# Substitutions in a nanobody directed at a universal stress protein

The site on this universal stress protein from a Chloroflexota bacterium posed a problem of mixed chemistry. Acidic side chains lay among aromatic and aliphatic ones across helices, strands and a loop, so a binder had to cover nonpolar surface while accommodating charged groups that are costly to strip of water.

Target sequence: MVMYRKILVPLDGSETSEAVLPHAAALAKCTGARITLLRVITQPMYEAVFGDMTLHRTSAAPDTMNSRSHAEGYLQRVVFDYFENNDDAVAYDVCAGPVAETIMEYAASIEADLIAMSTHGRSGLARMMIGSVADEIVRRSNLPVLLVRPEE

Starting nanobody: QVQLVESGGGVVQPGRSLRLSCAASGSIFNSGVVGWYRQAPGKQRELVASIFVRLGTTNYADSVKGRFTISRDNSKNTMYLQMNSLKPEDTAVYYCYAYEYAPYYYNHLEDYAYWGQGTQVTVSS

Predicted structure:
Amino acid sequence: MVMYRKILVPLDGSETSEAVLPHAAALAKCTGARITLLRVITQPMYEAVFGDMTLHRTSAAPDTMNSRSHAEGYLQRVVFDYFENNDDAVAYDVCAGPVAETIMEYAASIEADLIAMSTHGRSGLARMMIGSVADEIVRRSNLPVLLVRPEE
Amino acid sequence: QVQLVESGGGVVQPGRSLRLSCAASGSIFNSGVVGWYRQAPGKQRELVASIFVRLGTTNYADSVKGRFTISRDNSKNTMYLQMNSLKPEDTAVYYCYAYEYAPYYYNHLEDYAYWGQGTQVTVSS
Repeated sequence: MVMYRKILVPLDGSETSEAVLPHAAALAKCTGARITLLRVITQPMYEAVFGDMTLHRTSAAPDTMNSRSHAEGYLQRVVFDYFENNDDAVAYDVCAGPVAETIMEYAASIEADLIAMSTHGRSGLARMMIGSVADEIVRRSNLPVLLVRPEE
Repeated sequence: QVQLVESGGGVVQPGRSLRLSCAASGSIFNSGVVGWYRQAPGKQRELVASIFVRLGTTNYADSVKGRFTISRDNSKNTMYLQMNSLKPEDTAVYYCYAYEYAPYYYNHLEDYAYWGQGTQVTVSS
């Protein structure tokens, strides 16, 4: 019998990437699965690495959607908005690096048994059936992948 | 709680090779990203090469592609940087680093970054 217990949910801050969230929340509620939300930022590695070295304080990061502090705030709001204050079942993290590889490495390191994500993210390539990150995850990951197509 | 120790630096002539080693205490190379940064005098620290621990894929700065090769020996908990065709521009202090994905739980994120103390590489005639 297959029962998912640890679900990784990659997000990129866009409305389209959030299409997966109601589905992940429903899975967590029905099965007791733990959810980990992951935001991968693409800022220069030196800035992200040096910020993490202090563990208490990032250097003065640019005020952008890609800064670590903005990514953490975003994920906190997602937890509040989509997950009924069950903080023990939902965790989140921000990592820097190439998006698909970071997602797969992160999934392996937490021993996730499902990756749940939107078929589309921040990209403006609306004509594609599936975004490049989701496509790479499906092709390269050895985990089950739940893909959710955003509305409209 | 984790220590990274670099070795293999030195002074070499342009065109020659060096191999840097980074040995880790503990089990730091089990997940996440490990690699090498360098810092030349008056410049910011820059990424040289990295490898995803579980995936095994590698990344290189454009300035070193084709000349440098990163590798790991999991049995020795050691990482290597083979530096071929060295140029004066490669002169820098080289730092081993590891970024371990250890999120767990709760109300804060605790990924851990570890740095070695650095090893000097000087390329000069």

All structures, and every gain, loss or lack of change in binding, were computed rather than measured. Residues were numbered sequentially along each chain, without an antibody numbering scheme. Each round modified the best design so far, called the parent.

## Round 1: L55Y

Predicted binding after L55Y was much weaker. In the parent, Leu55 of CDR2 rested against the target's helical Glu101, Met104 and Glu105, and its backbone hydrogen-bonded to Glu105. The variant could not be placed reliably, perhaps because a rigid ring fitted poorly where the branched leucine had sat.

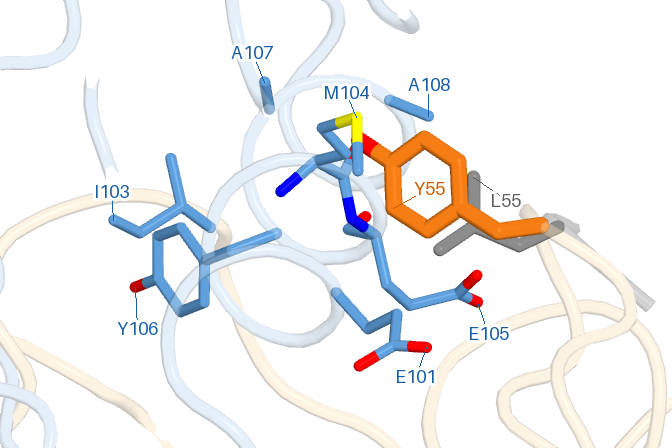
L55Y overlaid on the parent's pose near target Glu101, Met104 and Glu105, with the old side chain gray, the new one orange and target residues blue. In every panel, a dashed line is a polar contact in that particular model; a bond that most other predictions lack is treated as absent in the text.

## Round 2: G32N and F52G

As a result of G32N and F52G, much of the predicted affinity was lost. The backbone of Gly32 in CDR1 had bonded to target Glu105, while Phe52 in CDR2 covered target Pro98, Glu101 and Glu105. No dependable pose emerged. Either crowding at the glycine or removal of the ring could have been responsible.

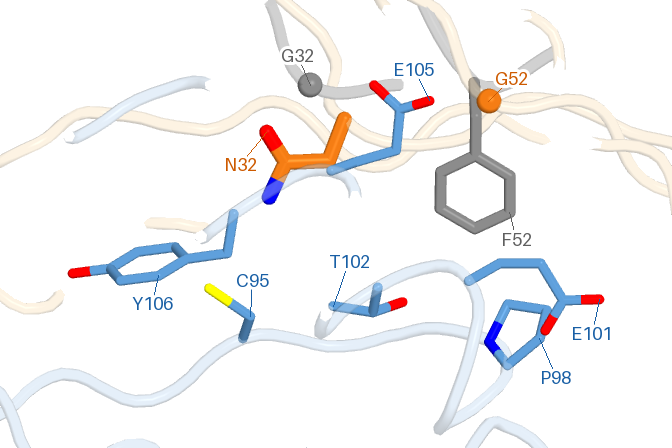
G32N and F52G near target Pro98, Glu101 and Glu105.

## Round 3: Y101F and Y104L

Relative to the parent, Y101F with Y104L weakened the modelled association. Tyr101 of CDR3 had lain against target Cys95, Glu105 and Tyr106, whereas the binder's Tyr104 had no persistent partner. The variant's placement was uncertain, and the loss of a hydroxyl could not be separated from that of a ring.

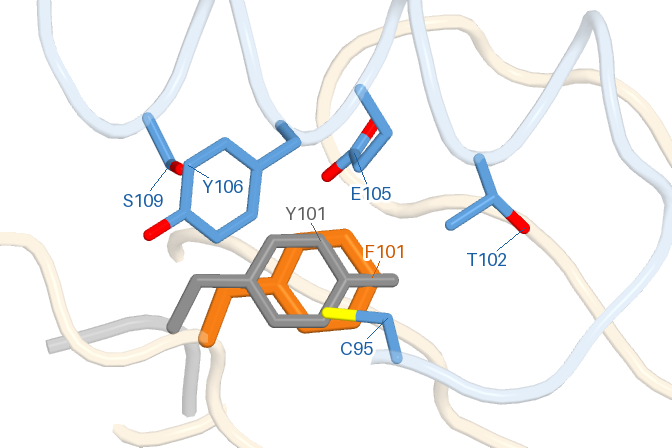
Y101F near target Cys95, Glu105 and Tyr106.

## Round 4: L109E and A113I

The binder with L109E and A113I was expected to bind about as avidly as the parent. In CDR3, Glu109 gave up the leucine's contact with target Tyr92, and Ile113 met target Ala48 where the alanine had met Asp52. As the pose shifted, binder Tyr99 gained packing and a backbone hydrogen bond at target Ala96, and binder Asp111 escaped the like charge of target Asp93. Gains and losses may have cancelled, and the parent was retained.

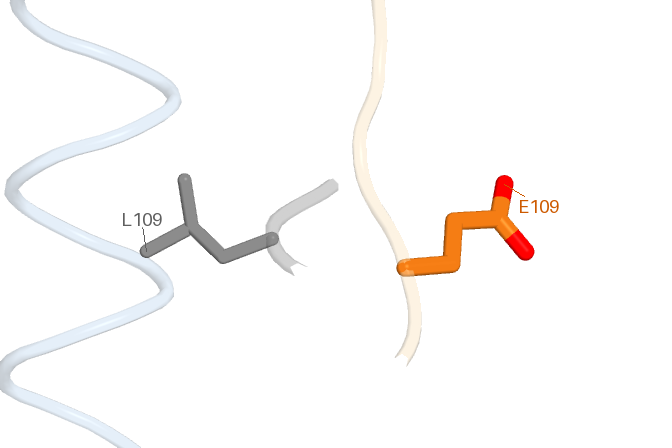
L109E, with the old binder overlaid on the new pose and no target residue close enough to draw.

## Round 5: L55F

Computed binding after L55F was far weaker, with no credible pose to replace the leucine's fit against target Glu101, Met104 and Glu105. Since phenylalanine fared as poorly as tyrosine, the difficulty probably lay in the ring's bulk or shape rather than the hydroxyl.

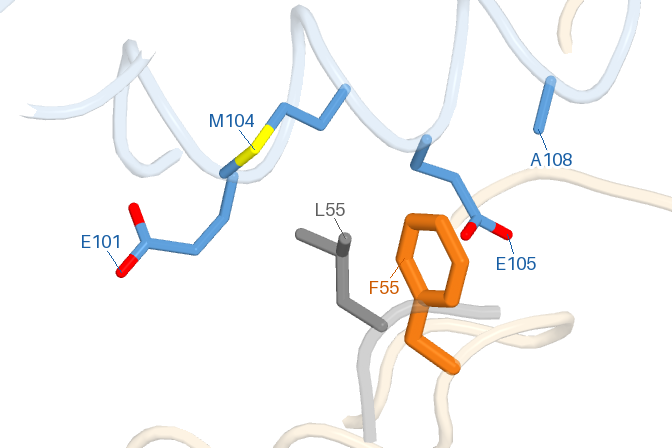
L55F near target Glu101, Met104 and Glu105.

## Round 6: F52H

F52H brought a large loss of predicted affinity and left the binding mode unresolved. Histidine kept a flat ring, but a smaller and more polar one. This suggested that target Pro98 and the aliphatic stems of Glu101 and Glu105 were better covered by a hydrophobic face.

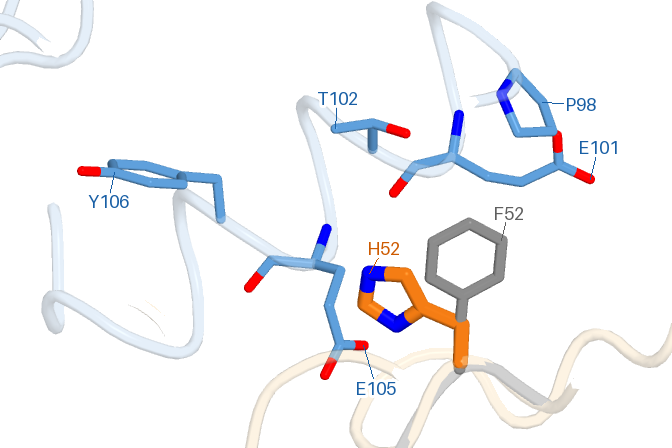
F52H overlaid on the parent's pose near target Pro98, Glu101 and Glu105.

## Round 7: S31N and R54W

S31N with R54W greatly weakened the predicted association. Ser31 of CDR1 had touched target Ser109, and Arg54 of CDR2 had lain along target Glu105 and Ala108, bonding to Glu105 through its backbone. Both replacements added bulk beside the helix, but without a trustworthy pose neither could be singled out.

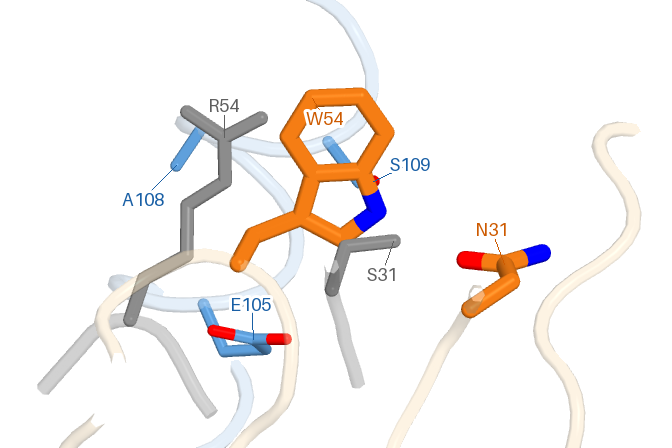
S31N and R54W near target Glu105, Ala108 and Ser109.

## Round 8: R54D

The R54D binder was expected to bind far less avidly than the parent, and it found no convincing pose. A negative charge had replaced a positive one where the binder's backbone engaged target Glu105, so repulsion between carboxylates was a plausible cause.

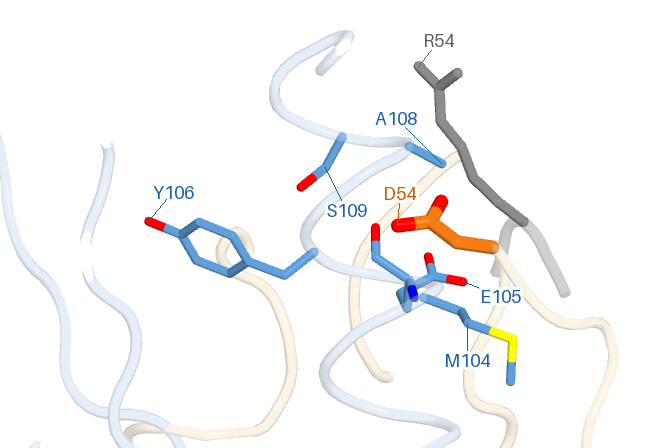
R54D overlaid on the parent's pose near target Glu105 and Ala108.

## Round 9: Y99G and Y112F

Modelled binding after Y99G and Y112F was much weaker, and the complex was poorly defined. In CDR3, Tyr99 had only grazed target Arg68, Val94 and Cys95, and Tyr112 had made no lasting contact. Such sparse contacts did not explain the loss, although glycine may have loosened the loop.

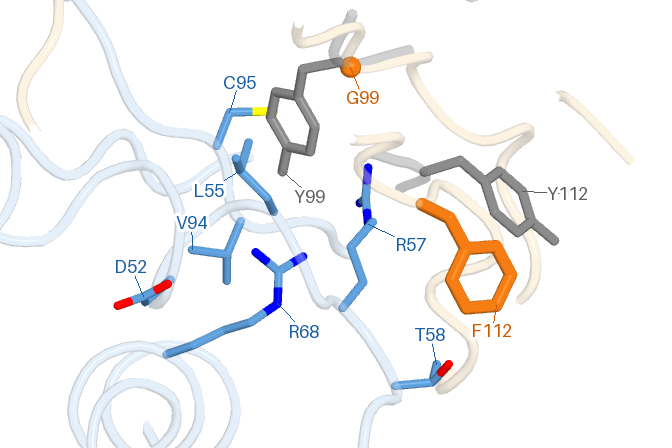
Y99G and Y112F near target Arg68, Val94 and Cys95.

## Round 10: Y105D

With Y105D, predicted affinity was lost. Tyr105 of CDR3 had brushed target Arg34 and Asp88, whereas the aspartate held no stable contact, and binder Ser31 parted from target Ser109. The shorter acid may have been unable to reach the arginine, or been repelled by Asp88.

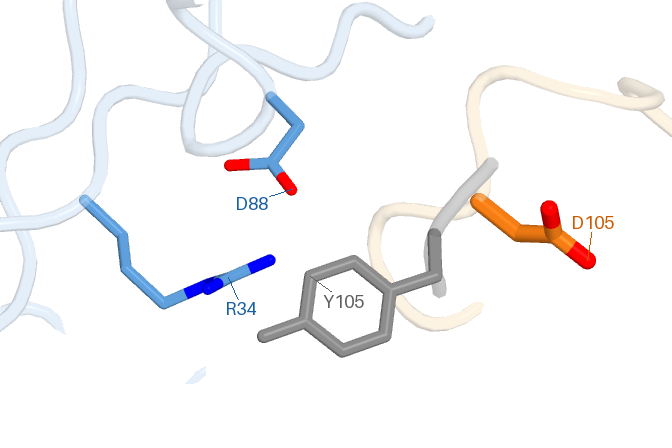
Y105D near target Arg34 and Asp88.

## Round 11: R54Y

Relative to the parent, R54Y weakened the computed association. Tyrosine preserved the backbone bond to target Glu105 and the contact with Ala108, and added a hydrogen bond to target Asn142. That bond apparently did not repay the loss of the arginine's packing along Glu105.

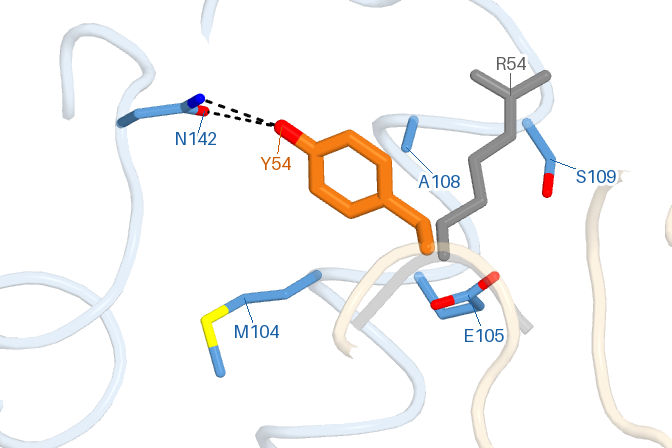
R54Y near target Glu105, Ala108 and Asn142.

## Round 12: R54K and Y101W

The binder with R54K and Y101W was predicted to bind much less avidly, and its placement was unreliable. Lysine conserved the charge near target Glu105, while tryptophan enlarged the ring that had fitted against target Cys95, Glu105 and Tyr106. Crowding was possible, but the pair's effects were inseparable.

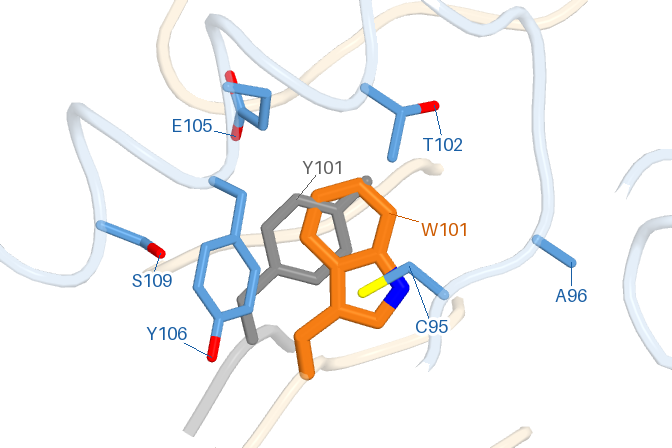
Y101W near target Cys95, Glu105 and Tyr106.

## Round 13: N59Q and Y101K

Predicted binding after N59Q and Y101K was far weaker, with no well-defined pose. Asn59 of CDR2 had lacked a regular partner, so suspicion fell on the lysine, which could not reproduce the tyrosine's flat contact with target Cys95 and Tyr106. Neither substitution was tested alone.

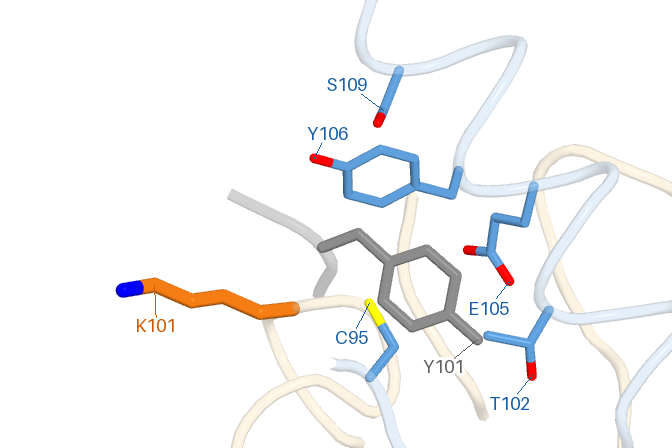
Y101K near target Cys95, Glu105 and Tyr106.

## Round 14: R54S and L109F

As a result of R54S and L109F, predicted affinity was gained, and this variant became the parent. Ser54 gave up the arginine's packing but kept the backbone bond to target Glu105 and added a second hydrogen bond to it. Phe109 exchanged the leucine's contact with target Tyr92 for a broader patch comprising Thr36, Ala91, Asp93 and Tyr106. The pose shifted, bringing binder Val33 against target Phe50. Either the compact hydroxyl or the wider ring, or both, could have produced the gain.

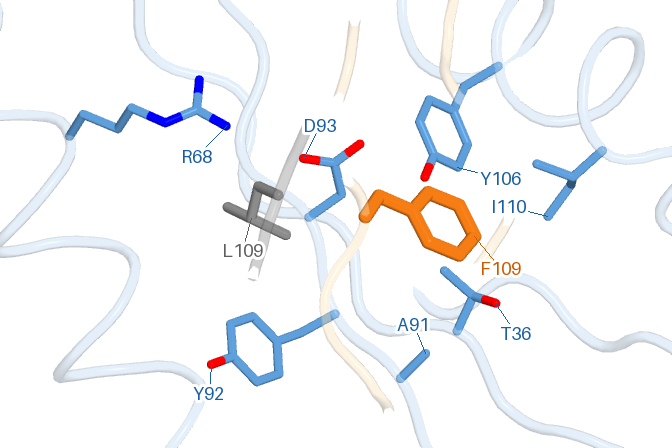
L109F near target Thr36, Ala91, Asp93 and Tyr106.

## Round 15: F52N and N107V

Relative to the new parent, F52N with N107V sharply weakened the modelled association. Binder Phe52 had by now added target Phe50 to its partners, and Asn107 of CDR3 had bonded to the backbone of target Asp87. No secure pose remained. The result was consistent with a need for phenylalanine at position 52, although valine also removed a hydrogen-bonding side chain.

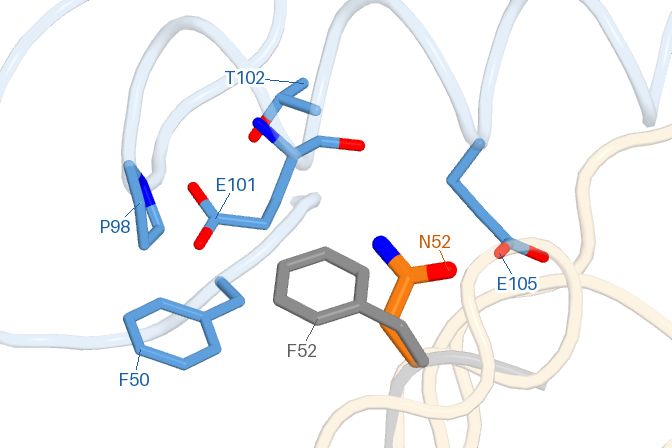
F52N overlaid on the parent's pose near target Phe50, Pro98, Glu101 and Glu105.

## Round 16: S50V

The S50V binder was expected to bind more avidly than the parent, and it was carried forward. Both serine and valine at this CDR2 position touched Phe50 in the target's loop, but valine presumably offered the ring a better nonpolar partner. In CDR3, Pro103 regained contact with target Ile110, while Phe109 lost target Thr36 and Asp93.

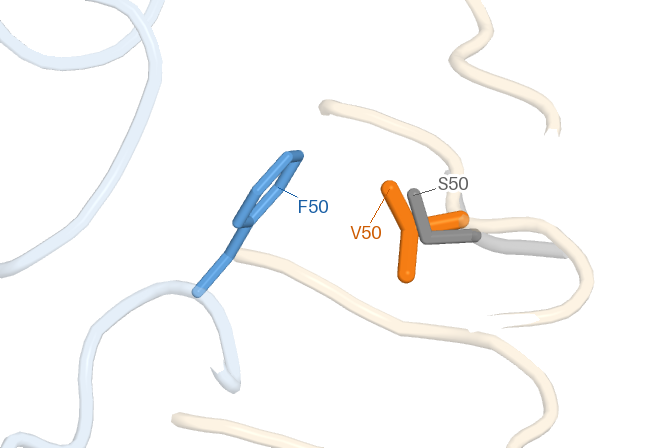
S50V beside target Phe50.

## Round 17: V33D

Computed binding after V33D was much weaker, and no reliable pose was found. Val33 of CDR1 had only lightly touched target Phe50. An aspartate there probably put a poorly solvated charge beside that ring and near target Glu105.

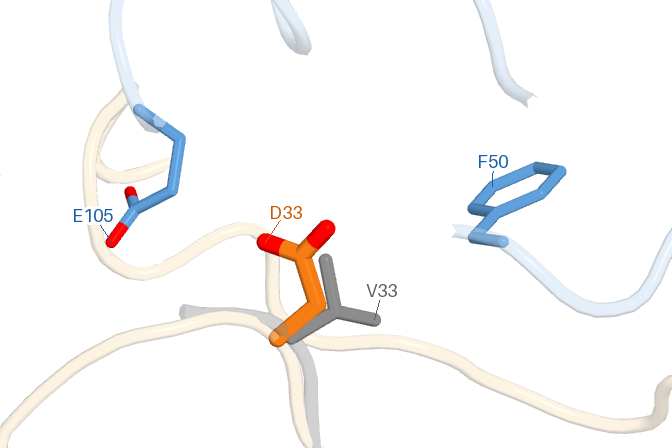
V33D near target Phe50 and Glu105.

## The resulting design and the preferences of the site

The best design was that of round 16, carrying S50V, R54S and L109F. It was predicted to bind far better than the starting nanobody, although its interface was modelled with only moderate confidence.

Final sequence: QVQLVESGGGVVQPGRSLRLSCAASGSIFNSGVVGWYRQAPGKQRELVAVIFVSLGTTNYADSVKGRFTISRDNSKNTMYLQMNSLKPEDTAVYYCYAYEYAPYYYNHFEDYAYWGQGTQVTVSS

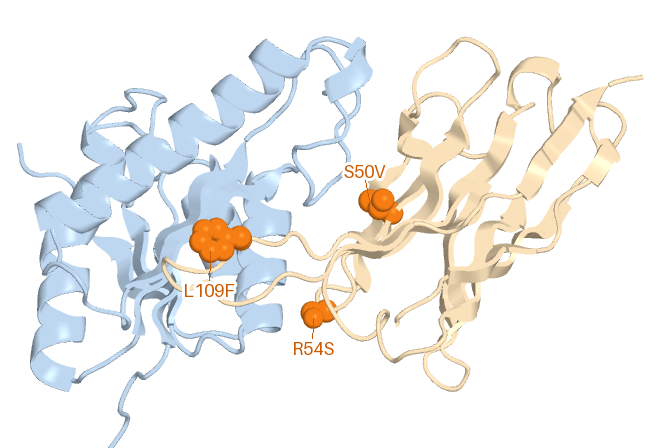
The final complex, with the target pale blue, the binder pale orange and the side chains that differ from the start as orange spheres.

The predictions favored an interface centred on target Glu105, which received hydrogen bonds from the backbones of binder residues 32, 53, 54 and 55 and a further bond from Ser54. Along this helix they preferred leucine at binder position 55, phenylalanine at 52 and, on evidence from paired substitutions only, tyrosine at 101. Serine at 54 was favored together with phenylalanine at 109, although the latter was not among the final design's main contacts.

The second anchor was the target's loop. Its Val49 and Phe50 were covered by the binder's Val50, Phe52 and Asn59 and by aromatic Tyr37, Tyr97 and Trp115, with nonpolar valine preferred over serine at position 50. Binder Tyr99 bonded to the backbone of target Gly51, and binder Asp111 formed a salt bridge with target Arg68.

The models disfavored aromatic rings at binder position 55, smaller or more polar residues at 52, tyrosine at 54, and aspartate at 33, 54 or 105. Overall, they favored uncharged hydrogen-bond donors around the target's glutamate, flanked by closely fitted nonpolar side chains.